User: Which surface of HypA, a hydrogenase maturation factor from the Terrabacteria group, does this 66-residue minibinder cover?

Target: MHEYSIAARVAEIVRAASREHNRRVLSATVAVGPLSMVVPELLYEAWASVTANSELAGAELRIEHVPVRAVCLDCGHETESYTPFVECASCGSLRLKLQSGHELDVLHADLEDAPEDASGDCAAADRHRQ

Starting binder: VSEEDYEQIFAAASYLVEKKGLRDLEEIIEKAVEEYGLEELKSEEFLRKAREKFRDYYFREYGIPQ

Backbone model:
Amino acid sequence: MHEYSIAARVAEIVRAASREHNRRVLSATVAVGPLSMVVPELLYEAWASVTANSELAGAELRIEHVPVRAVCLDCGHETESYTPFVECASCGSLRLKLQSGHELDVLHADLEDAPEDASGDCAAADRHRQ
Amino acid sequence: VSEEDYEQIFAAASYLVEKKGLRDLEEIIEKAVEEYGLEELKSEEFLRKAREKFRDYYFREYGIPQ
């Protein structure tokens, strides 16, 4: 299942961050756009399955929904939608230049607080790049 | 043909499913290509790959059979 493969990849990414910083993962945040073809409910289920018998057990999956942002190629009007079915809000055209909405990226992991002397500024360094 | 082309067609196809009520996957993809103006990308291989990429999503979200 597509969502299971995604959850497994997210788990590997955040597990690596946990091991690098020797801190437990509290949550993982993933950016998901409507054009990624991901069904959020299935991704939550896959996450629970992938993490249930691992060091990630109990870690929360958080989804940040990224809208489709598009510019109409016929009239220039900008349209935003949280669904994949998008038309120009001004003229009804389907000829859209898609600016966003394809996202499927690990944004960051939230780790347990480190011991005081180790915690400095490392939280920002744990963010996963896109 | 790029992943961006498949994304463009997926958006158009999703409009046809949701707003026009189309429920035949091959028809949906063919009309999406025609209506979006990507006729120059229309090929047997593109249509086959688009069908493979989209079918699981539309089955799960709309119950559209393959």

Expert: It covers a largely hydrophobic surface made mostly of loops. Binder helix 1 lies across the target's Leu35, Met37, Pro84 and Phe85, reaching Leu98 and His102. Helix 2 meets target Leu94 through Leu96, and helix 3 meets target Met37, Val39, Leu42 and Glu3. All the structures and binding effects here are computed predictions, not measurements.

User: Binder Phe10 rests against target Leu35, Met37 and Pro84. How does binding shift, if at all, with F10V?

Expert: It shifts sharply downward in the prediction. No reliable bound arrangement emerges, probably because valine is too short to fill this hydrophobic patch.

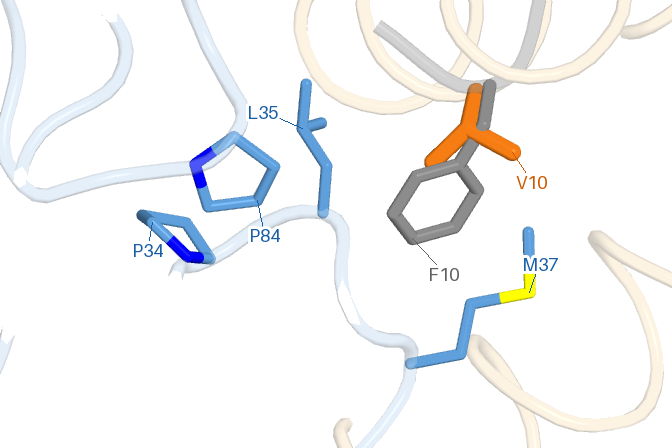
F10V near target Leu35, Met37 and Pro84, with the old side chain gray, the new one orange and target residues blue. The close-ups each come from a single predicted structure, whose polar contacts are dashed; the text goes by what most predictions agree on, which may be fewer bonds.

User: Binder Ser14 touches target Pro84 and Phe85, while binder Tyr36 touches target Leu94 and Arg95 and hydrogen-bonds to the Leu96 backbone. Would S14Y with Y36M help or hurt?

Expert: The pair is predicted to hurt badly, leaving the binder's placement uncertain. Tyrosine may be too bulky for the serine's space, but the swaps can't be separated.

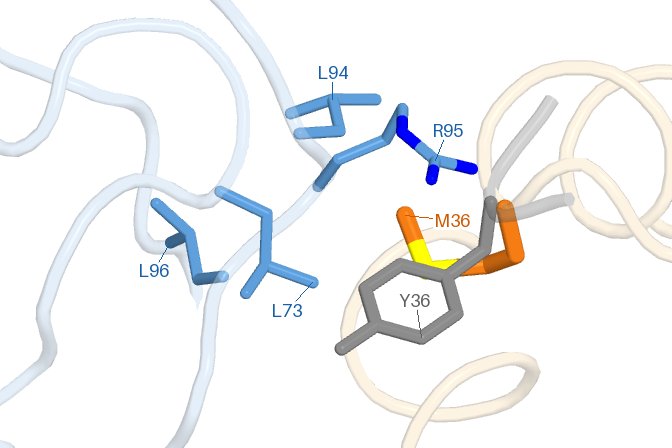
Y36M beside target Leu94, Arg95 and Leu96.

User: Is Y36R alone, replacing that same tyrosine, better, worse or the same?

Expert: About the same, as modelled, so the start remains the working design. Arginine only grazes target Leu94, suggesting that the tyrosine's contacts are dispensable.

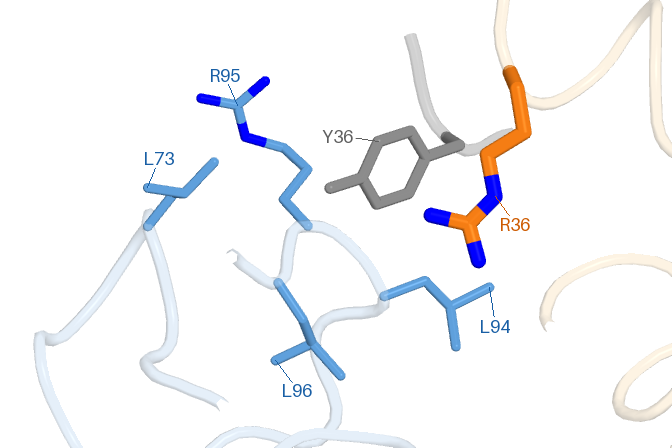
Y36R beside target Leu94, Arg95 and Leu96.

User: Binder Leu16 has no steady target contact, and binder Glu35 just brushes target Leu94. Is L16F with E35A deleterious?

Expert: No, it is predicted to be advantageous, and this becomes the working design. The new Phe16 lies against target Leu94, and the new Ala35 skims Leu94 and Arg95. Binder Glu4 gains a salt bridge to target Lys97, while binder Tyr15 loses its hydrogen bond to target Glu87. More hydrophobic surroundings may suit Leu94, though neither swap earns the credit alone.

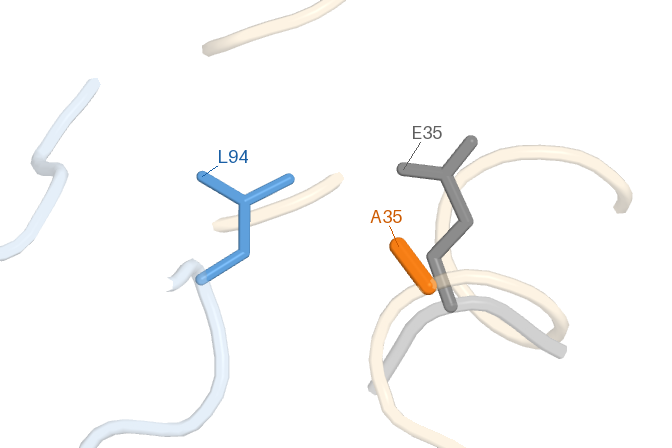
E35A next to target Leu94.

User: Binder Tyr57, in helix 3, covers target Met37 and Val39. Tell me if Y57V compromises binding.

Expert: Yes, predicted binding is severely compromised. Valine touches the same residues, but binder Asp56 comes near the like-charged target Glu3. The binder also loses its Glu4 salt bridge, its Phe16 contact and a backbone hydrogen bond to target Arg95. The large ring may help seat the whole binder.

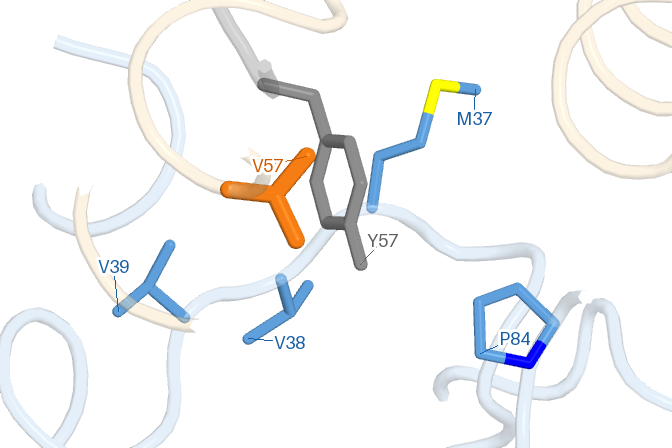
Y57V with target Met37, Val38 and Val39.

User: Binder Ala11 lightly touches target Leu35, Pro84, Phe85, Val86 and Leu98, and binder Glu18 leans on Phe85. True or false: A11D with E18V would favor binding.

Expert: False; it is expected to disfavor binding strongly, and no convincing complex forms. Burying aspartate's charge among hydrophobic residues is a plausible cause, though the valine could contribute.

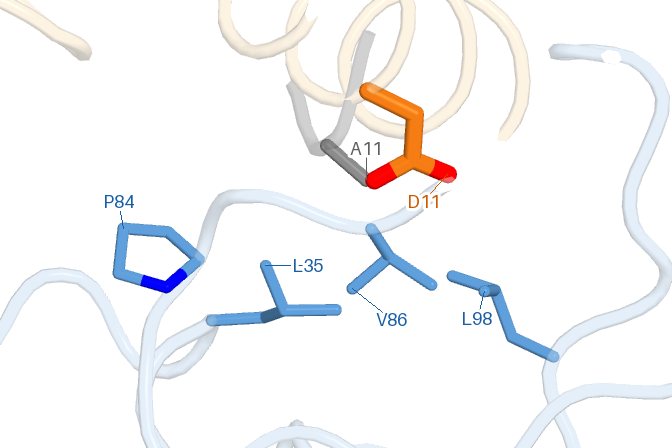
A11D among target Leu35, Pro84, Val86 and Leu98.

User: At those same two sites, how does binding shift with A11Q and E18K?

Expert: Far downward, by prediction. The glutamine touches target Val86 and hydrogen-bonds to its backbone, and the lysine stays on target Phe85. Binder Lys19 gains a salt bridge to target Glu87, but binder Tyr15 trades Glu87 for Phe85, and binder Phe16 leaves target Leu94. A larger residue at 11 may displace helix 1, outweighing the new polar bonds.

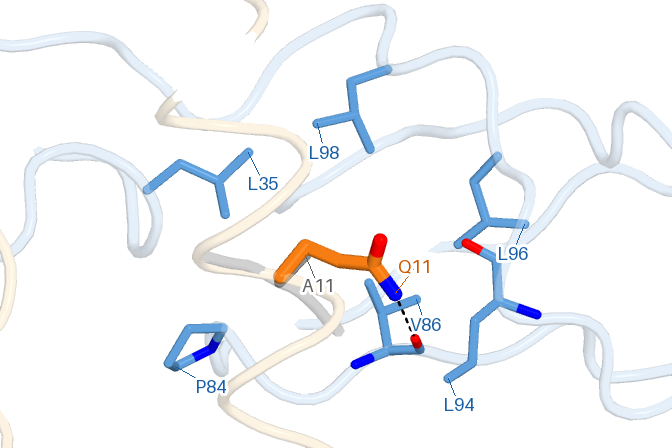
A11Q among target Leu35, Pro84, Val86 and Leu98.

User: Would Y57I, replacing the ring over target Met37 and Val39, help or hurt?

Expert: It is computed to hurt greatly, with no dependable docking. Like valine, isoleucine is hydrophobic and beta-branched, so this site seems to need the ring's reach or shape as well.

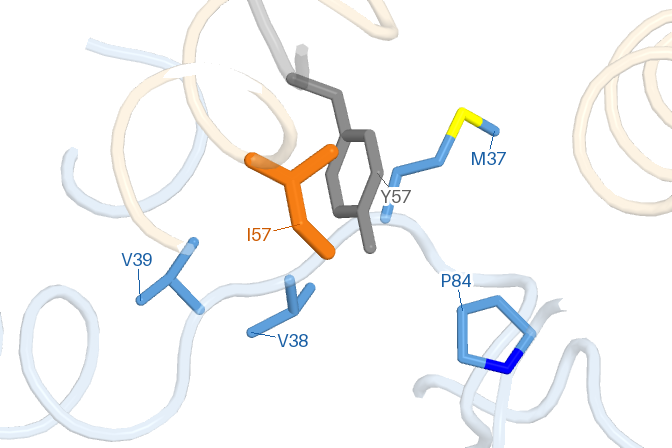
Y57I with target Met37, Val38 and Val39.

User: Is A11E alone, at the alanine tucked near target Leu35 and Pro84, better, worse or the same?

Expert: Far worse in the prediction, with no trustworthy placement. This isolates binder position 11, where the space appears too tight or too hydrophobic for glutamate.

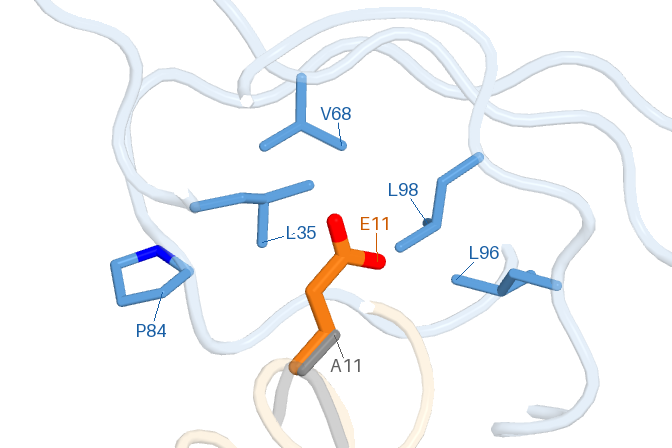
A11E laid onto the working design's pose, near target Leu35, Pro84 and Leu98.

User: Binder Glu61, in helix 3, lies against target Val39. Is E61L deleterious?

Expert: Yes, it is predicted to be. Leucine makes only glancing contact with Val39. Its branched shape may fit less well, despite being more hydrophobic.

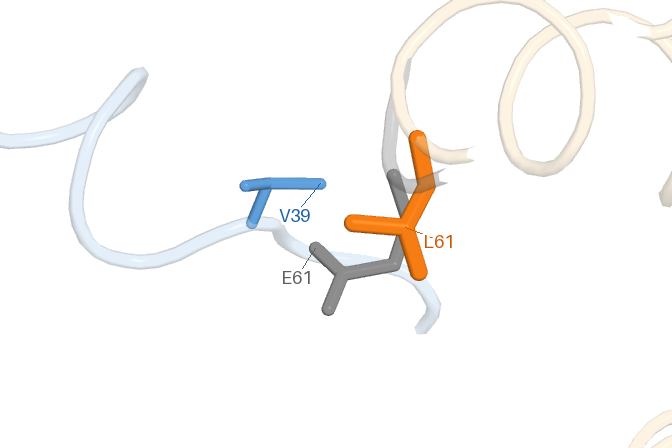
E61L next to target Val39.

User: Binder Glu18 rests on target Phe85, which binder Tyr62 only brushes. Tell me if E18P with Y62W compromises binding.

Expert: Yes, modelled binding suffers heavily, and no clear complex emerges. Proline probably disrupts helix 1, although tryptophan's bulk could also matter.

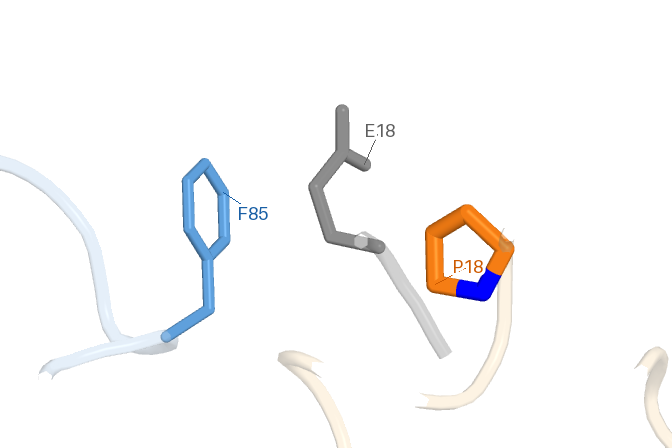
E18P laid onto the working design's pose, beside target Phe85.

User: Binder Phe10 contacts target Leu35, Met37 and Pro84. Binder Tyr36 now touches target Leu73 and Arg95, with a backbone hydrogen bond to the latter. True or false: F10Q with Y36F would favor binding.

Expert: False; predicted binding falls steeply, with no reliable bound structure. Polar glutamine in the hydrophobic patch is the likelier cause, since position 36 tolerates even arginine, but this pair can't prove it.

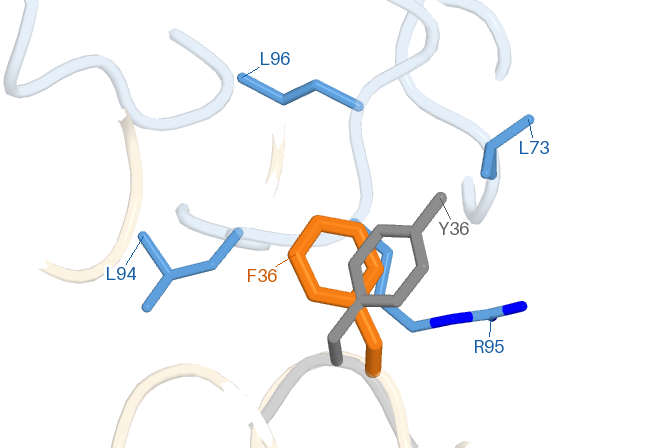
Y36F laid onto the working design's pose, near target Leu73, Leu94 and Arg95.

User: Binder Glu7, early in helix 1, scarcely reaches target Leu98 and His102. How does binding shift with E7Y?

Expert: It shifts upward in the prediction, and E7Y joins the working design. Tyrosine settles against target Met37 and His102, probably covering surface that glutamate leaves open. Binder Ala11 gains contact with target Leu35, and binder Tyr36 hydrogen-bonds to the target's Leu96 backbone. Binder Gln8 loses its bond to that backbone, and binder Phe10 comes off target Pro84.

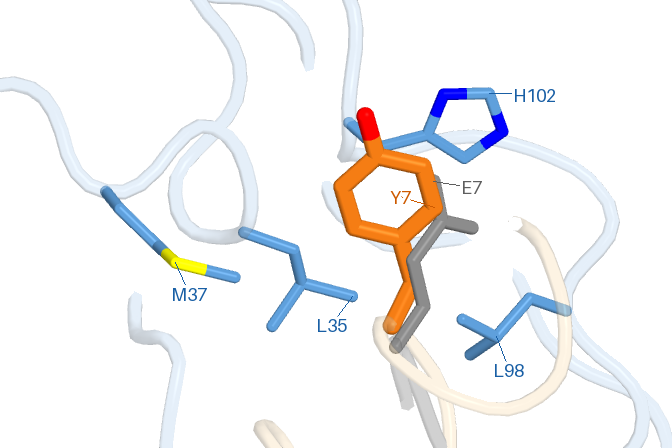
E7Y with target Leu35, Met37, Leu98 and His102.

User: Binder Lys19 lies on target Phe85, and binder Lys53 grazes target Met37. Would K19Y with K53I help or hurt?

Expert: The pair is expected to hurt a great deal. The tyrosine keeps the Phe85 contact and the isoleucine sits more fully on Met37, so the contacts don't explain the loss.

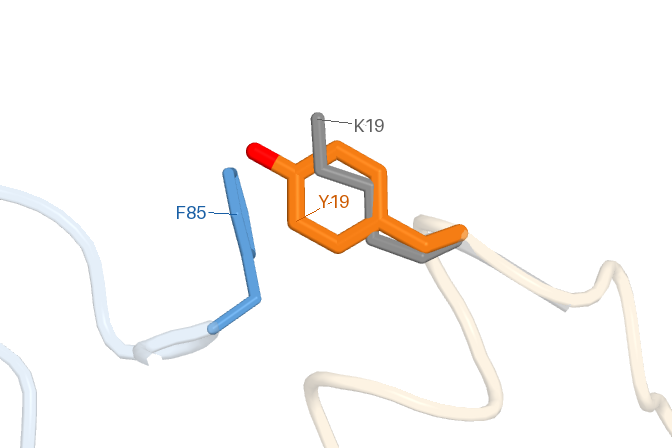
K19Y beside target Phe85.

User: Binder Phe10 now rests on target Leu35 and Met37. Is F10M better, worse or the same?

Expert: About the same, as computed, so Phe10 stays. Methionine keeps both contacts, suggesting that it has the hydrophobic reach valine lacks. Binder Lys53 and Arg60 settle against target Met37 and Glu3 respectively, while the binder's Glu4 salt bridge disappears.

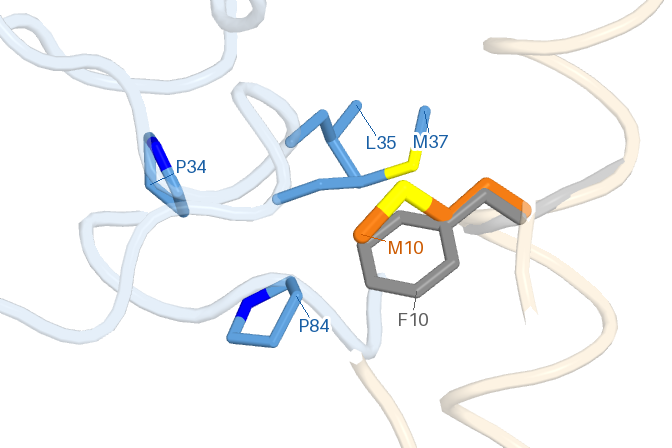
F10M near target Leu35, Met37 and Pro84.

User: Binder Tyr36 lies against target Arg95, hydrogen-bonds to it through the backbone, and also bonds to the target's Leu96 backbone. Is Y36V deleterious?

Expert: No, the prediction finds it advantageous, and Y36V enters the working design. Valine keeps only the backbone bond to Arg95. Binder Gln8 regains its bond to the Leu96 backbone but eases off target Leu98, as binder Ala11 does from target Leu35. Removing the ring may give Gln8 better access to that backbone.

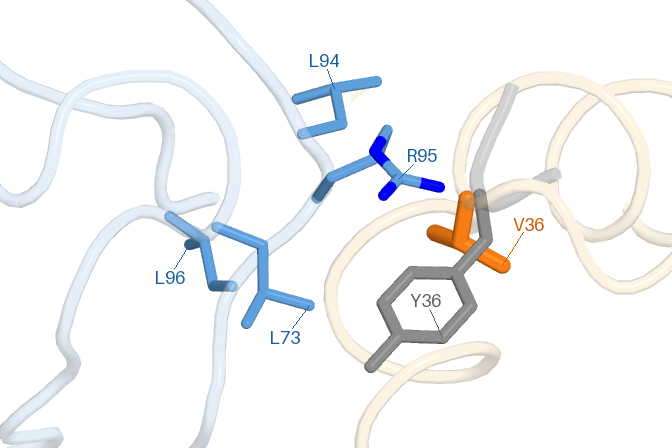
Y36V beside target Leu94, Arg95 and Leu96.

User: Binder Glu18 touches target Phe85, while binder Arg60 forms a salt bridge with target Glu3 and touches Leu42. Tell me if E18A with R60K compromises binding.

Expert: No, predicted binding is about unchanged, and the variant isn't kept. Alanine still meets Phe85, and lysine preserves arginine's contacts while adding target Val39, though binder Asp56 nears the like-charged Glu3. Either positive side chain seems to serve.

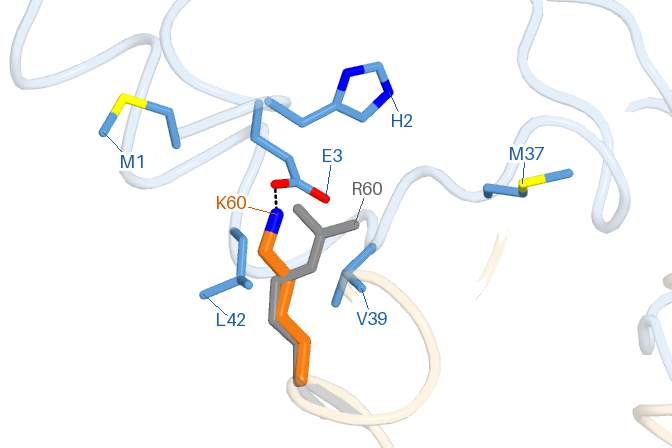
R60K with target Glu3, Val39 and Leu42.

User: Binder Val17 and Tyr58 make no lasting target contact. True or false: V17I with Y58F would favor binding.

Expert: False; modelled binding is essentially unaffected, and the working design stands. Neither new residue engages the target, which probably explains it.

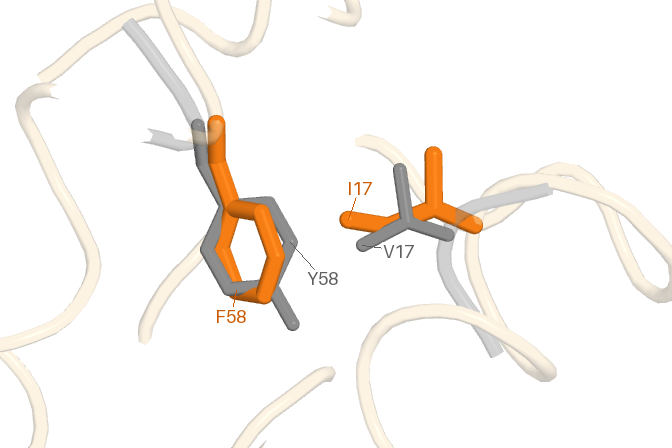
V17I and Y58F, with no target residue close enough to draw.

User: Binder Phe59, in helix 3, also lacks a steady target contact. How does binding shift with F59Y?

Expert: It hardly shifts in the prediction, and the swap isn't kept. Tyrosine also stays clear of the target, so its hydroxyl presumably adds nothing there.

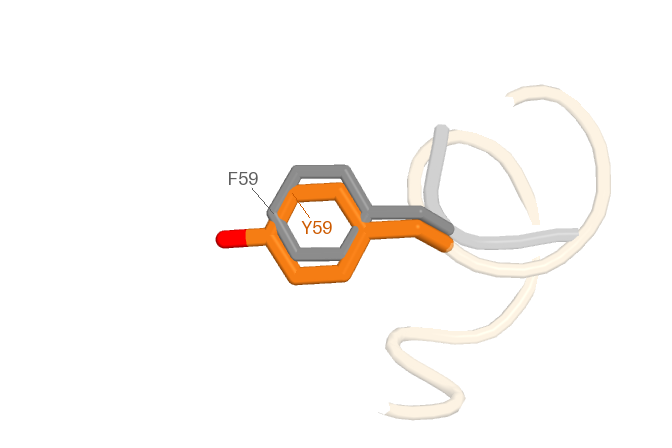
F59Y, with no target residue close enough to draw.

User: Which design is best overall, and what does this target want from a binder?

Expert: The best carries E7Y, L16F, E35A and Y36V. It is predicted to bind far better than the start, with a confidently modelled interface.

Final binder: VSEEDYYQIFAAASYFVEKKGLRDLEEIIEKAVEAVGLEELKSEEFLRKAREKFRDYYFREYGIPQ

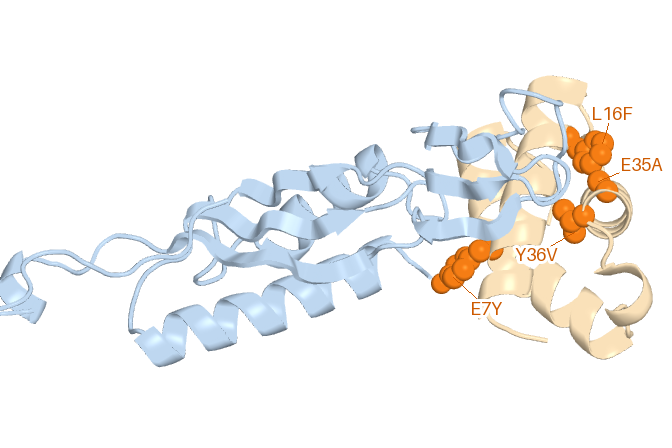
The final complex, with the target pale blue, the binder pale orange and side chains that differ from the start as orange spheres.

The predictions favor broad hydrophobic cover of the target's Leu35, Met37 and Val39. On the binder, that means phenylalanine or methionine at 10, Phe54 and Tyr57 in helix 3, and Tyr7, which ends up against target Leu35 and His102. They favor binder Phe16 and Ala35 together around target Leu94, and a compact valine at 36 with its backbone bond to target Arg95, while binder Gln8 bonds to the target's Leu96 backbone. A positive residue at binder position 60 pairs with target Glu3, and binder Ser14, Glu18 and Lys19 cover target Phe85.

They disfavor valine at binder position 10, valine or isoleucine at 57, leucine at 61, and larger polar or charged residues in place of Ala11. Glutamine at 10, bulk at 14, proline at 18 and replacing both Lys19 and Lys53 also look risky, though that evidence comes only from paired swaps.